Engineer: The target is the bacterial DNA-binding transcriptional regulator BolA: MTTTTTRKDSIQSKLLHALAPVHLDVENESRMHSVPVGSETHFKVLVVSEAFRGLSPVERHRRVNEILREEFRAGLHALTIRAMTPDEWERQGGAGFQSPACLGGSKADPGAKSG

The starting binder is a nanobody, numbered sequentially along its chain: QVQLVESGGGLVQAGGSLRLSCAASGNVFSGNTVGWYRQTPGSQRELVATIRFSASGTAGNTNYVDSVKGRFTISGDNAKNTVYLQMSSLKPEDTAVYYCNLEIYDERYFEFSQYWGQGTQVTVSS

Here is the predicted structure of the unmutated complex.
């Protein structure tokens, strides 16, 4: 466990602790926006947890917002979160997180098609 | 991408009024919820009011925290990509940075997105 104060690390640690997910991806998307290099203002999160079972989409959203309240206080500008149960994730093709429209990437991924 | 810009803050005497605006970079409100939040130093960001837009872009349900009911009114003009917070009977306790928030849900992917503006300062003097 790192003691750095990066927002990626903080989001990852808090979600792991609160939701015990079977799958968690945290991606800093700040470079896709007109912000300084190294910014931590825009994140995308995929979190798969049994803790979401029986919760409506709104309830899942509220749960995540409560967990990450300090991050929004500290300057998180945008958060996109996919919050699923393991069953829901498997029905969505959970063996891989793939987007055909981006040929293996959706954002300014150096390995994806330029421009 | 989505950008939200708040304006209309400033210094006002207790009992006075201000109108805050939240302008979006495009037509992003239809089918979504827009809210105003506020934050004082050392405190967490607190909800003030929300407004939900129908899929056709008509402003609909509003909600308010108890401390502002009867004094603040949230409204929207989707044609102008703008949501307003009309604040009346202002009290020193309303002093805060006010933030606009947009929540988008994409049920195809179980995906919630939220976007925040940079905030506008409201200062209420006695």

Analyst: Every structure and binding effect discussed here is computed rather than measured.

Engineer: In the first round, which way do the binder mutations Y105→I and F110→Y shift affinity?

Analyst: Upward, by prediction, so this becomes the template, the design that further mutations build on. Y105 rests against target P57, whereas isoleucine only grazes P57 and V58. Y110 keeps phenylalanine's backbone hydrogen bond to target A83 and its packing against M84, E88 and Q92. Binder F112 also gains contact with target R60 and I81. That closer fit may help, but neither mutation can be credited alone.

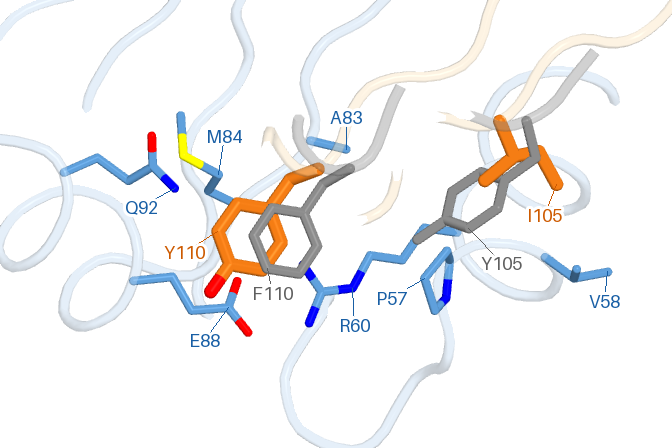
Binder F110→Y and Y105→I, old side chains gray and new ones orange, with target residues including P57, M84 and Q92 in blue. Only one of the repeated predictions is pictured each time, with dashes for its possible hydrogen bonds; the text goes by what most predictions agree on, which may be fewer bonds.

Engineer: Do E107→K, F112→D and S113→R make it bind better?

Analyst: No, predicted binding is far worse, and the template stays. In the template, E107 touches target P57, S113 hydrogen-bonds to target T80, and F112 nestles among target R60, H61, V64, I81 and A83. The mutant cannot be placed reliably, so its contacts are unknown. Burying aspartate in that partly hydrophobic patch is one plausible cost.

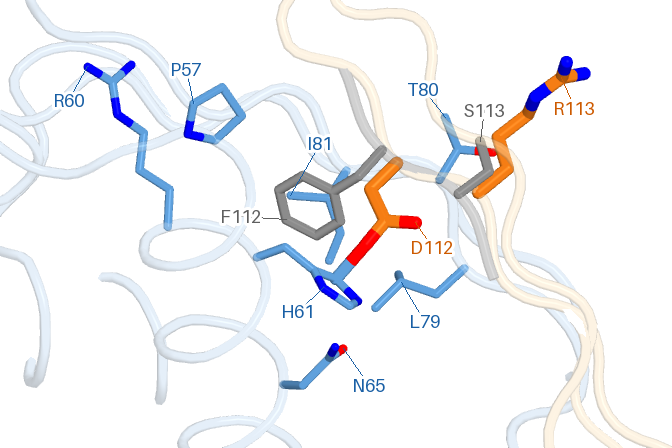
Binder F112→D and S113→R with target H61, T80 and I81.

Engineer: With S54→T and Q114→M, would the binder hold on more firmly?

Analyst: No, less firmly in the prediction. Binder position 54, in CDR2, makes no lasting contact either way. In CDR3, methionine keeps Q114's backbone bond to target L79 and its packing against H61 and F72, but loses the hydrogen bond to N65. This suggests that the site prefers a polar side chain.

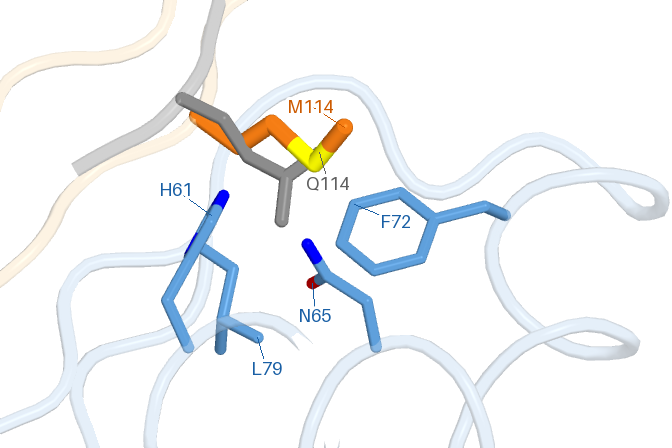
Binder Q114→M with target H61, N65, F72 and L79.

Engineer: How do E103→R and Y110→W affect the favorability of binding?

Analyst: It is predicted to go down. Arginine still touches target H61 but lacks E103's hydrogen bond to it. Tryptophan reaches target P57 and R60 while giving up Q92. Either loss could matter.

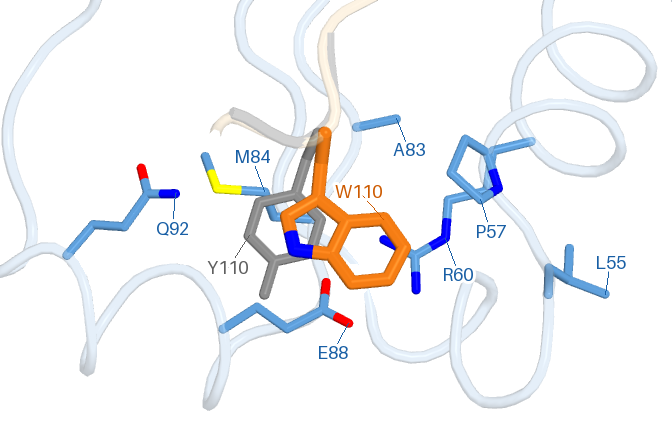
Binder Y110→W with target P57, R60, M84 and Q92.

Engineer: Imagine the template with only F112→W and S113→D. How does its affinity compare?

Analyst: Predicted affinity is far lower. No dependable bound arrangement emerges, so any explanation is tentative. Tryptophan may be too bulky for the space F112 fills beside target H61 and I81, and aspartate brings a charge where serine's hydroxyl meets target T80.

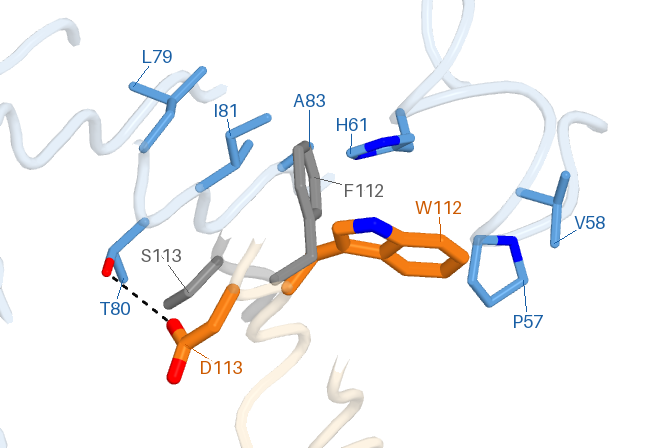
Binder F112→W and S113→D with target H61, T80 and I81.

Engineer: In which direction do R108→T, Y109→R and F112→V move affinity?

Analyst: It is expected to rise, and this becomes the template. Binder positions 108 and 109 keep their backbone hydrogen bonds to target Q92 and R82. Valine retains the backbone bond to target I81, but its packing shrinks to H61. The contacts don't explain the gain: R109 sits near the positive target residues K44 and R82, binder E103 loses target H61, and binder E111 loses its salt bridge to R82.

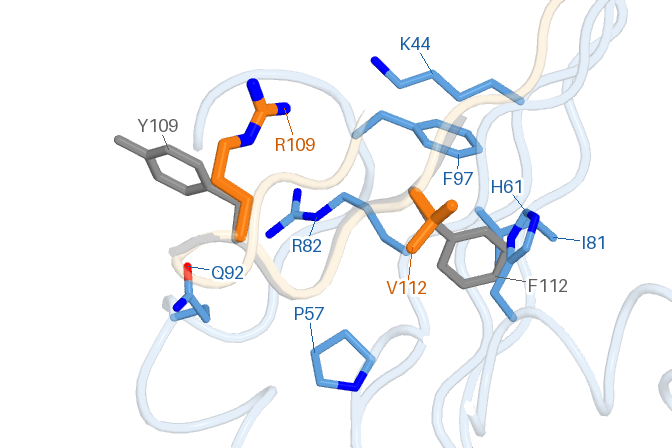
Binder F112→V and Y109→R with target K44, H61, I81 and R82.

Engineer: Does a round of T108→R, V112→G and Q114→T improve binding?

Analyst: No, computed binding stays about the same, and the template is kept. Arginine only brushes target Q92, losing the hydrogen bond. Glycine keeps the backbone bond to target I81 but has no side chain to lay against H61. T114, meanwhile, gains hydrogen bonds to target H61 and N65 and contact with F72. Gains and losses may cancel.

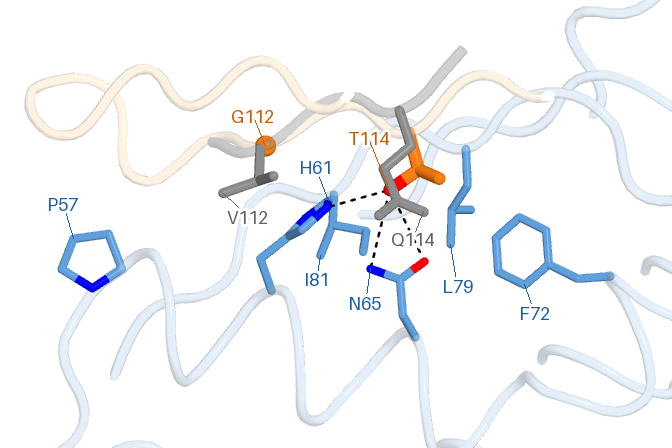
Binder Q114→T and V112→G with target H61, N65, F72 and I81.

Engineer: Would E107→V and S113→N give a firmer hold?

Analyst: No, the modelled hold is much weaker. Valine scarcely reaches target P57, which E107 lies against. Asparagine keeps serine's hydrogen bond and packing with target T80, and binder E103 and Q114 even gain hydrogen bonds. Losing the P57 contact may contribute, but the contacts hardly account for so large a drop.

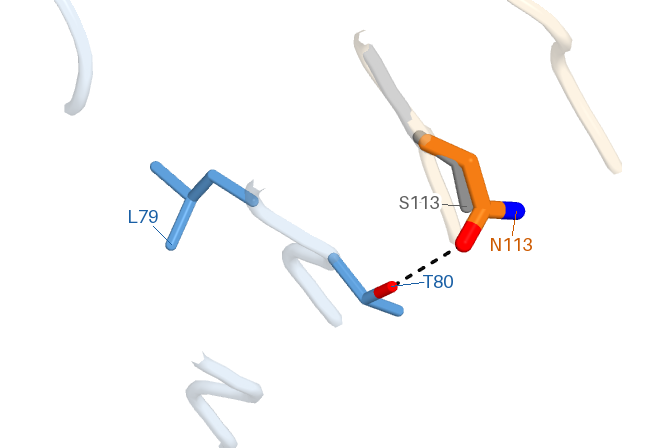
Binder S113→N with target L79 and T80.

Engineer: What do Y110→H and S113→T do to the favorability of binding?

Analyst: They lower it, in the prediction. Histidine keeps the contacts with target A83, M84 and E88 but loses Q92. Threonine engages target T80 as serine does, and binder E111 regains its salt bridge to target R82. The smaller ring's shorter reach seems the likelier cost.

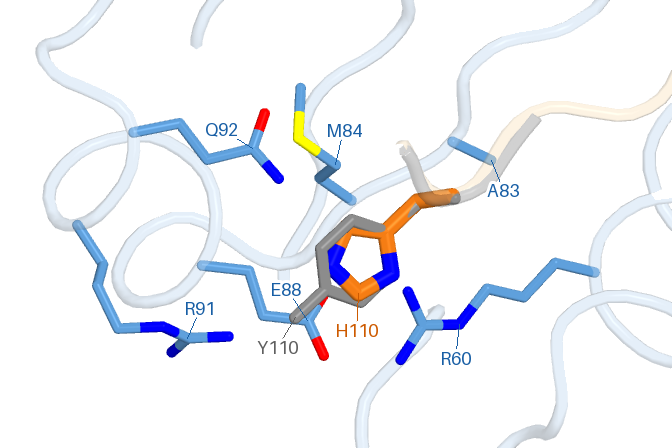
Binder Y110→H with target A83, M84, E88 and Q92.

Engineer: Suppose the template differs only by E107→R and E111→L. Where does its affinity stand?

Analyst: Much lower, as computed. Arginine still lies against target P57, and leucine against target T80 and R82, so lost packing isn't the evident cause. Charge might be: the binder sheds two acidic groups and adds a basic one while facing a surface that carries target K44, R60 and R82.

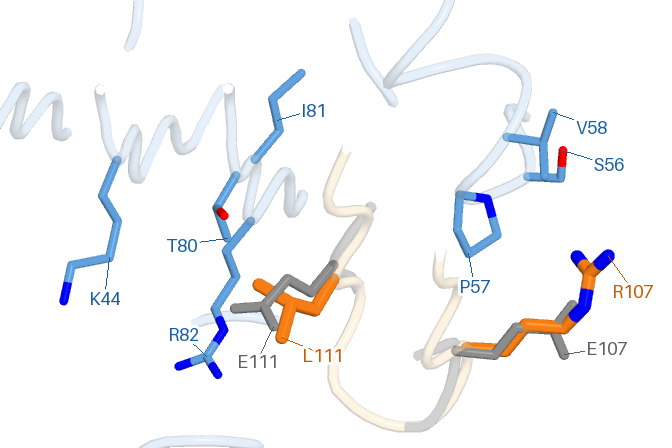
Binder E111→L and E107→R with target K44, P57, T80 and R82.

Engineer: Which way does affinity go with Y110→W and Q114→L?

Analyst: Sharply downward, by prediction. Tryptophan keeps tyrosine's partners this time, but binder T108 loses its hydrogen bond to target Q92. Leucine adds packing against target N65 and F72, yet its side chain cannot hydrogen-bond to H61 or N65. Extra hydrophobic bulk seems a poor substitute for polar groups here.

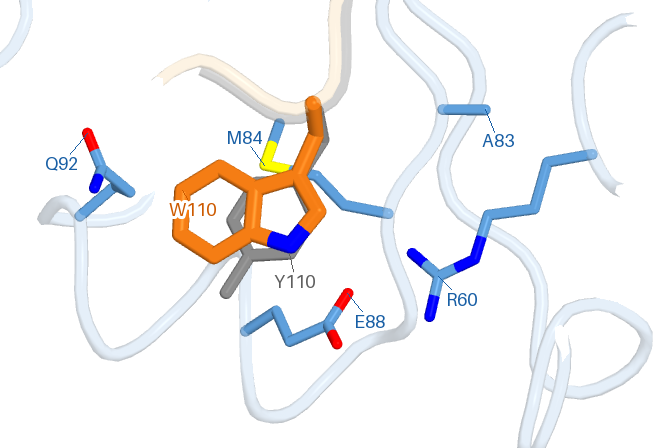
Binder Y110→W with target A83, M84, E88 and Q92.

Engineer: Is binding any better with Y110→L and Q114→E?

Analyst: No, it is predicted to be worse. Leucine loses target Q92, and binder T108's bond to that residue goes too. Glutamate gains hydrogen bonds to target H61 and N65, and binder E103 forms a salt bridge with target R62. These apparently fail to offset the losses at Q92, or perhaps the cost of partly burying a charge.

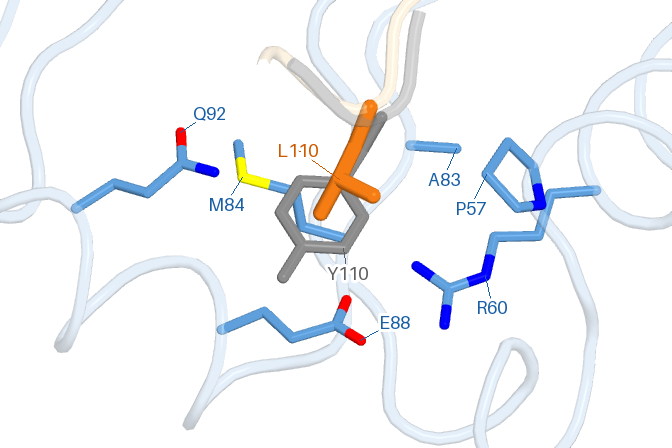
Binder Y110→L with target M84, E88 and Q92.

Engineer: Would the binder grip more tightly with I105→L and S113→E?

Analyst: No, the expected grip is looser. I105 sits against target V58, while leucine only skims P57 and V58. Glutamate still touches target T80 but loses serine's hydrogen bond. Both changes plausibly hurt, despite new hydrogen bonds from binder E103 and Q114.

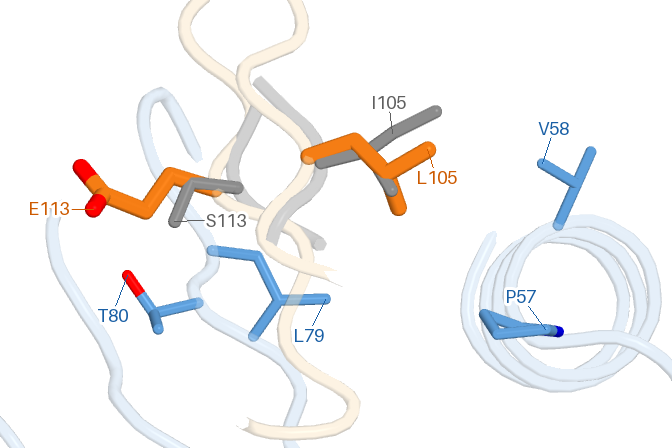
Binder S113→E and I105→L with target P57, V58 and T80.

Engineer: How does the favorability of binding respond to T108→R and Q114→M?

Analyst: It falls in the prediction. Binder position 108 keeps its backbone bond to target Q92. Methionine keeps the bond to target L79 and adds contact with N65 and F72. No lost contact explains the fall, though it fits a preference for a polar group at binder position 114.

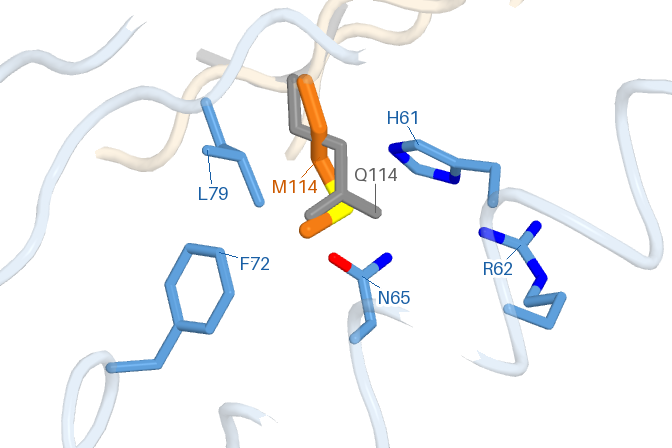
Binder Q114→M with target H61, N65, F72 and L79.

Engineer: Picture the template with just S113→T and Q114→N. How does affinity compare?

Analyst: Predicted affinity is higher, and both mutations enter the template. Threonine preserves the hydrogen bond and packing with target T80, and its branched side chain generally suits an extended strand. Asparagine keeps the backbone bond to target L79 and hydrogen-bonds to H61, which glutamine only leans on. The shorter amide may fit better, but its effect isn't isolated, and S113→T also appears in an earlier losing pair.

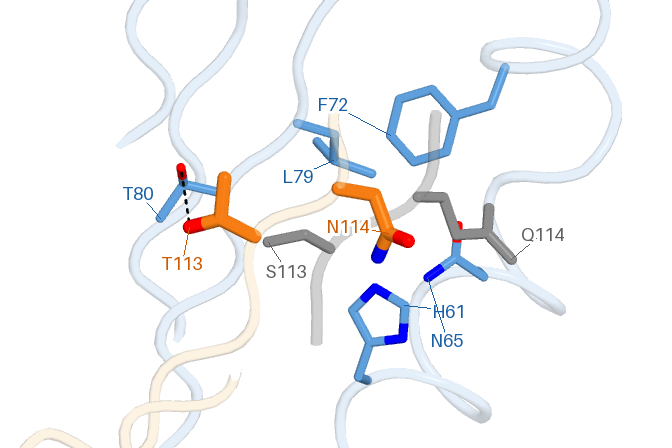
Binder Q114→N and S113→T with target H61, L79 and T80.

Engineer: Where do I105→E and D106→K push affinity?

Analyst: Far downward, as modelled. Glutamate makes only glancing contact with target P57 and V58, and binder position 106 has no stable partner before or after. The binder shifts on the target, and its V112 loses target P57. A charge probably suits the hydrophobic V58 poorly, though the neighboring charge reversal could also disturb the loop.

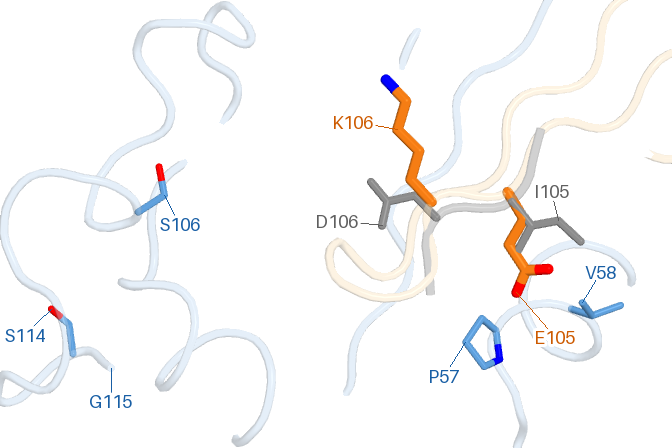
Binder I105→E and D106→K with target residues including P57 and V58.

Engineer: Do N114→M and Y115→F strengthen binding?

Analyst: No, predicted binding is much weaker. Methionine keeps the backbone bond to target L79 but replaces the hydrogen bond to H61 with simple packing. Phenylalanine rests on target A78 as tyrosine does. The lost bond is a reasonable suspect, although tyrosine's missing hydroxyl may matter too.

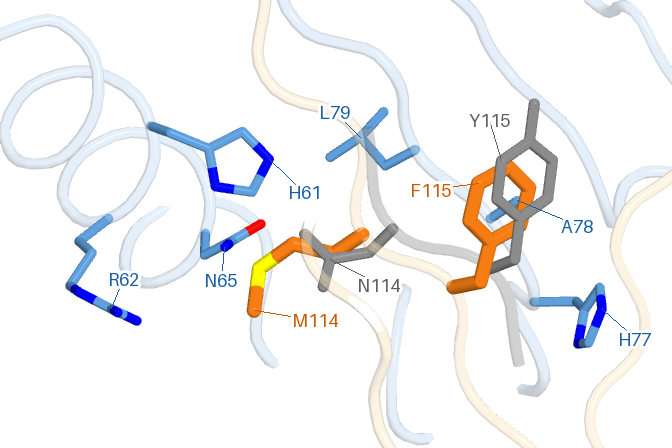
Binder N114→M and Y115→F with target H61, A78 and L79.

Engineer: Which design comes out best overall?

Analyst: The template carrying Y105→I, R108→T, Y109→R, F110→Y, F112→V, S113→T and Q114→N. It is predicted to bind far better than the start, with a confidently modelled interface. Its sequence is: QVQLVESGGGLVQAGGSLRLSCAASGNVFSGNTVGWYRQTPGSQRELVATIRFSASGTAGNTNYVDSVKGRFTISGDNAKNTVYLQMSSLKPEDTAVYYCNLEIIDETRYEVTNYWGQGTQVTVSS

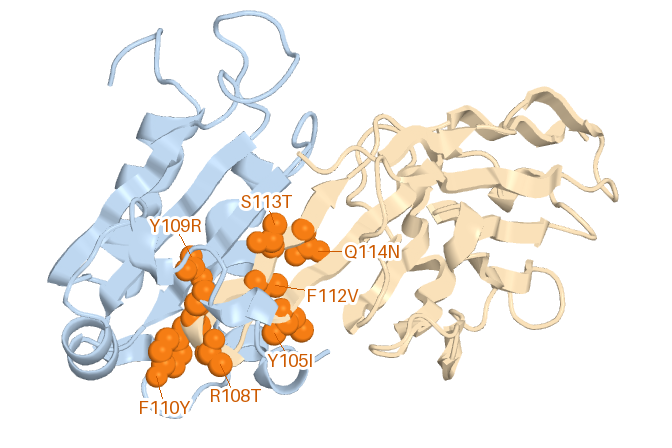
The whole final complex, with the target pale blue, the binder pale orange and side chains that differ from the start as orange spheres.

Engineer: What does this target want from a binder?

Analyst: The predictions favor a CDR3 that runs alongside the target's strand, with binder Y110, V112, N114 and the adjoining framework W116 pairing backbone to backbone with target A83, I81, L79 and H77. Those bonds survive in many losing designs, so the side chains seem to make the difference. Because mutations always come in groups, each preference is an inference.

At binder position 110, the predictions favor tyrosine, spanning target M84, E88 and Q92, with T108 also bonding to Q92. At 112, valine is enough. At 113, they favor a small hydroxyl side chain, threonine or serine, against target T80. At 114, they favor a neutral polar one, with asparagine bonding to target H61 in the best design. Around this core, they favor I105 against target V58, Y115 against target A78, and keeping the acidic E107 and E111.

On the binder, they disfavor tryptophan, histidine or leucine at 110, asparagine or charged residues at 113, and methionine, leucine or glutamate at 114. Designs with aspartate or tryptophan at 112, or leucine or glutamate at 105, also fare poorly. Added contacts alone are an unreliable guide, since several designs gain hydrogen bonds or salt bridges while their predicted binding worsens.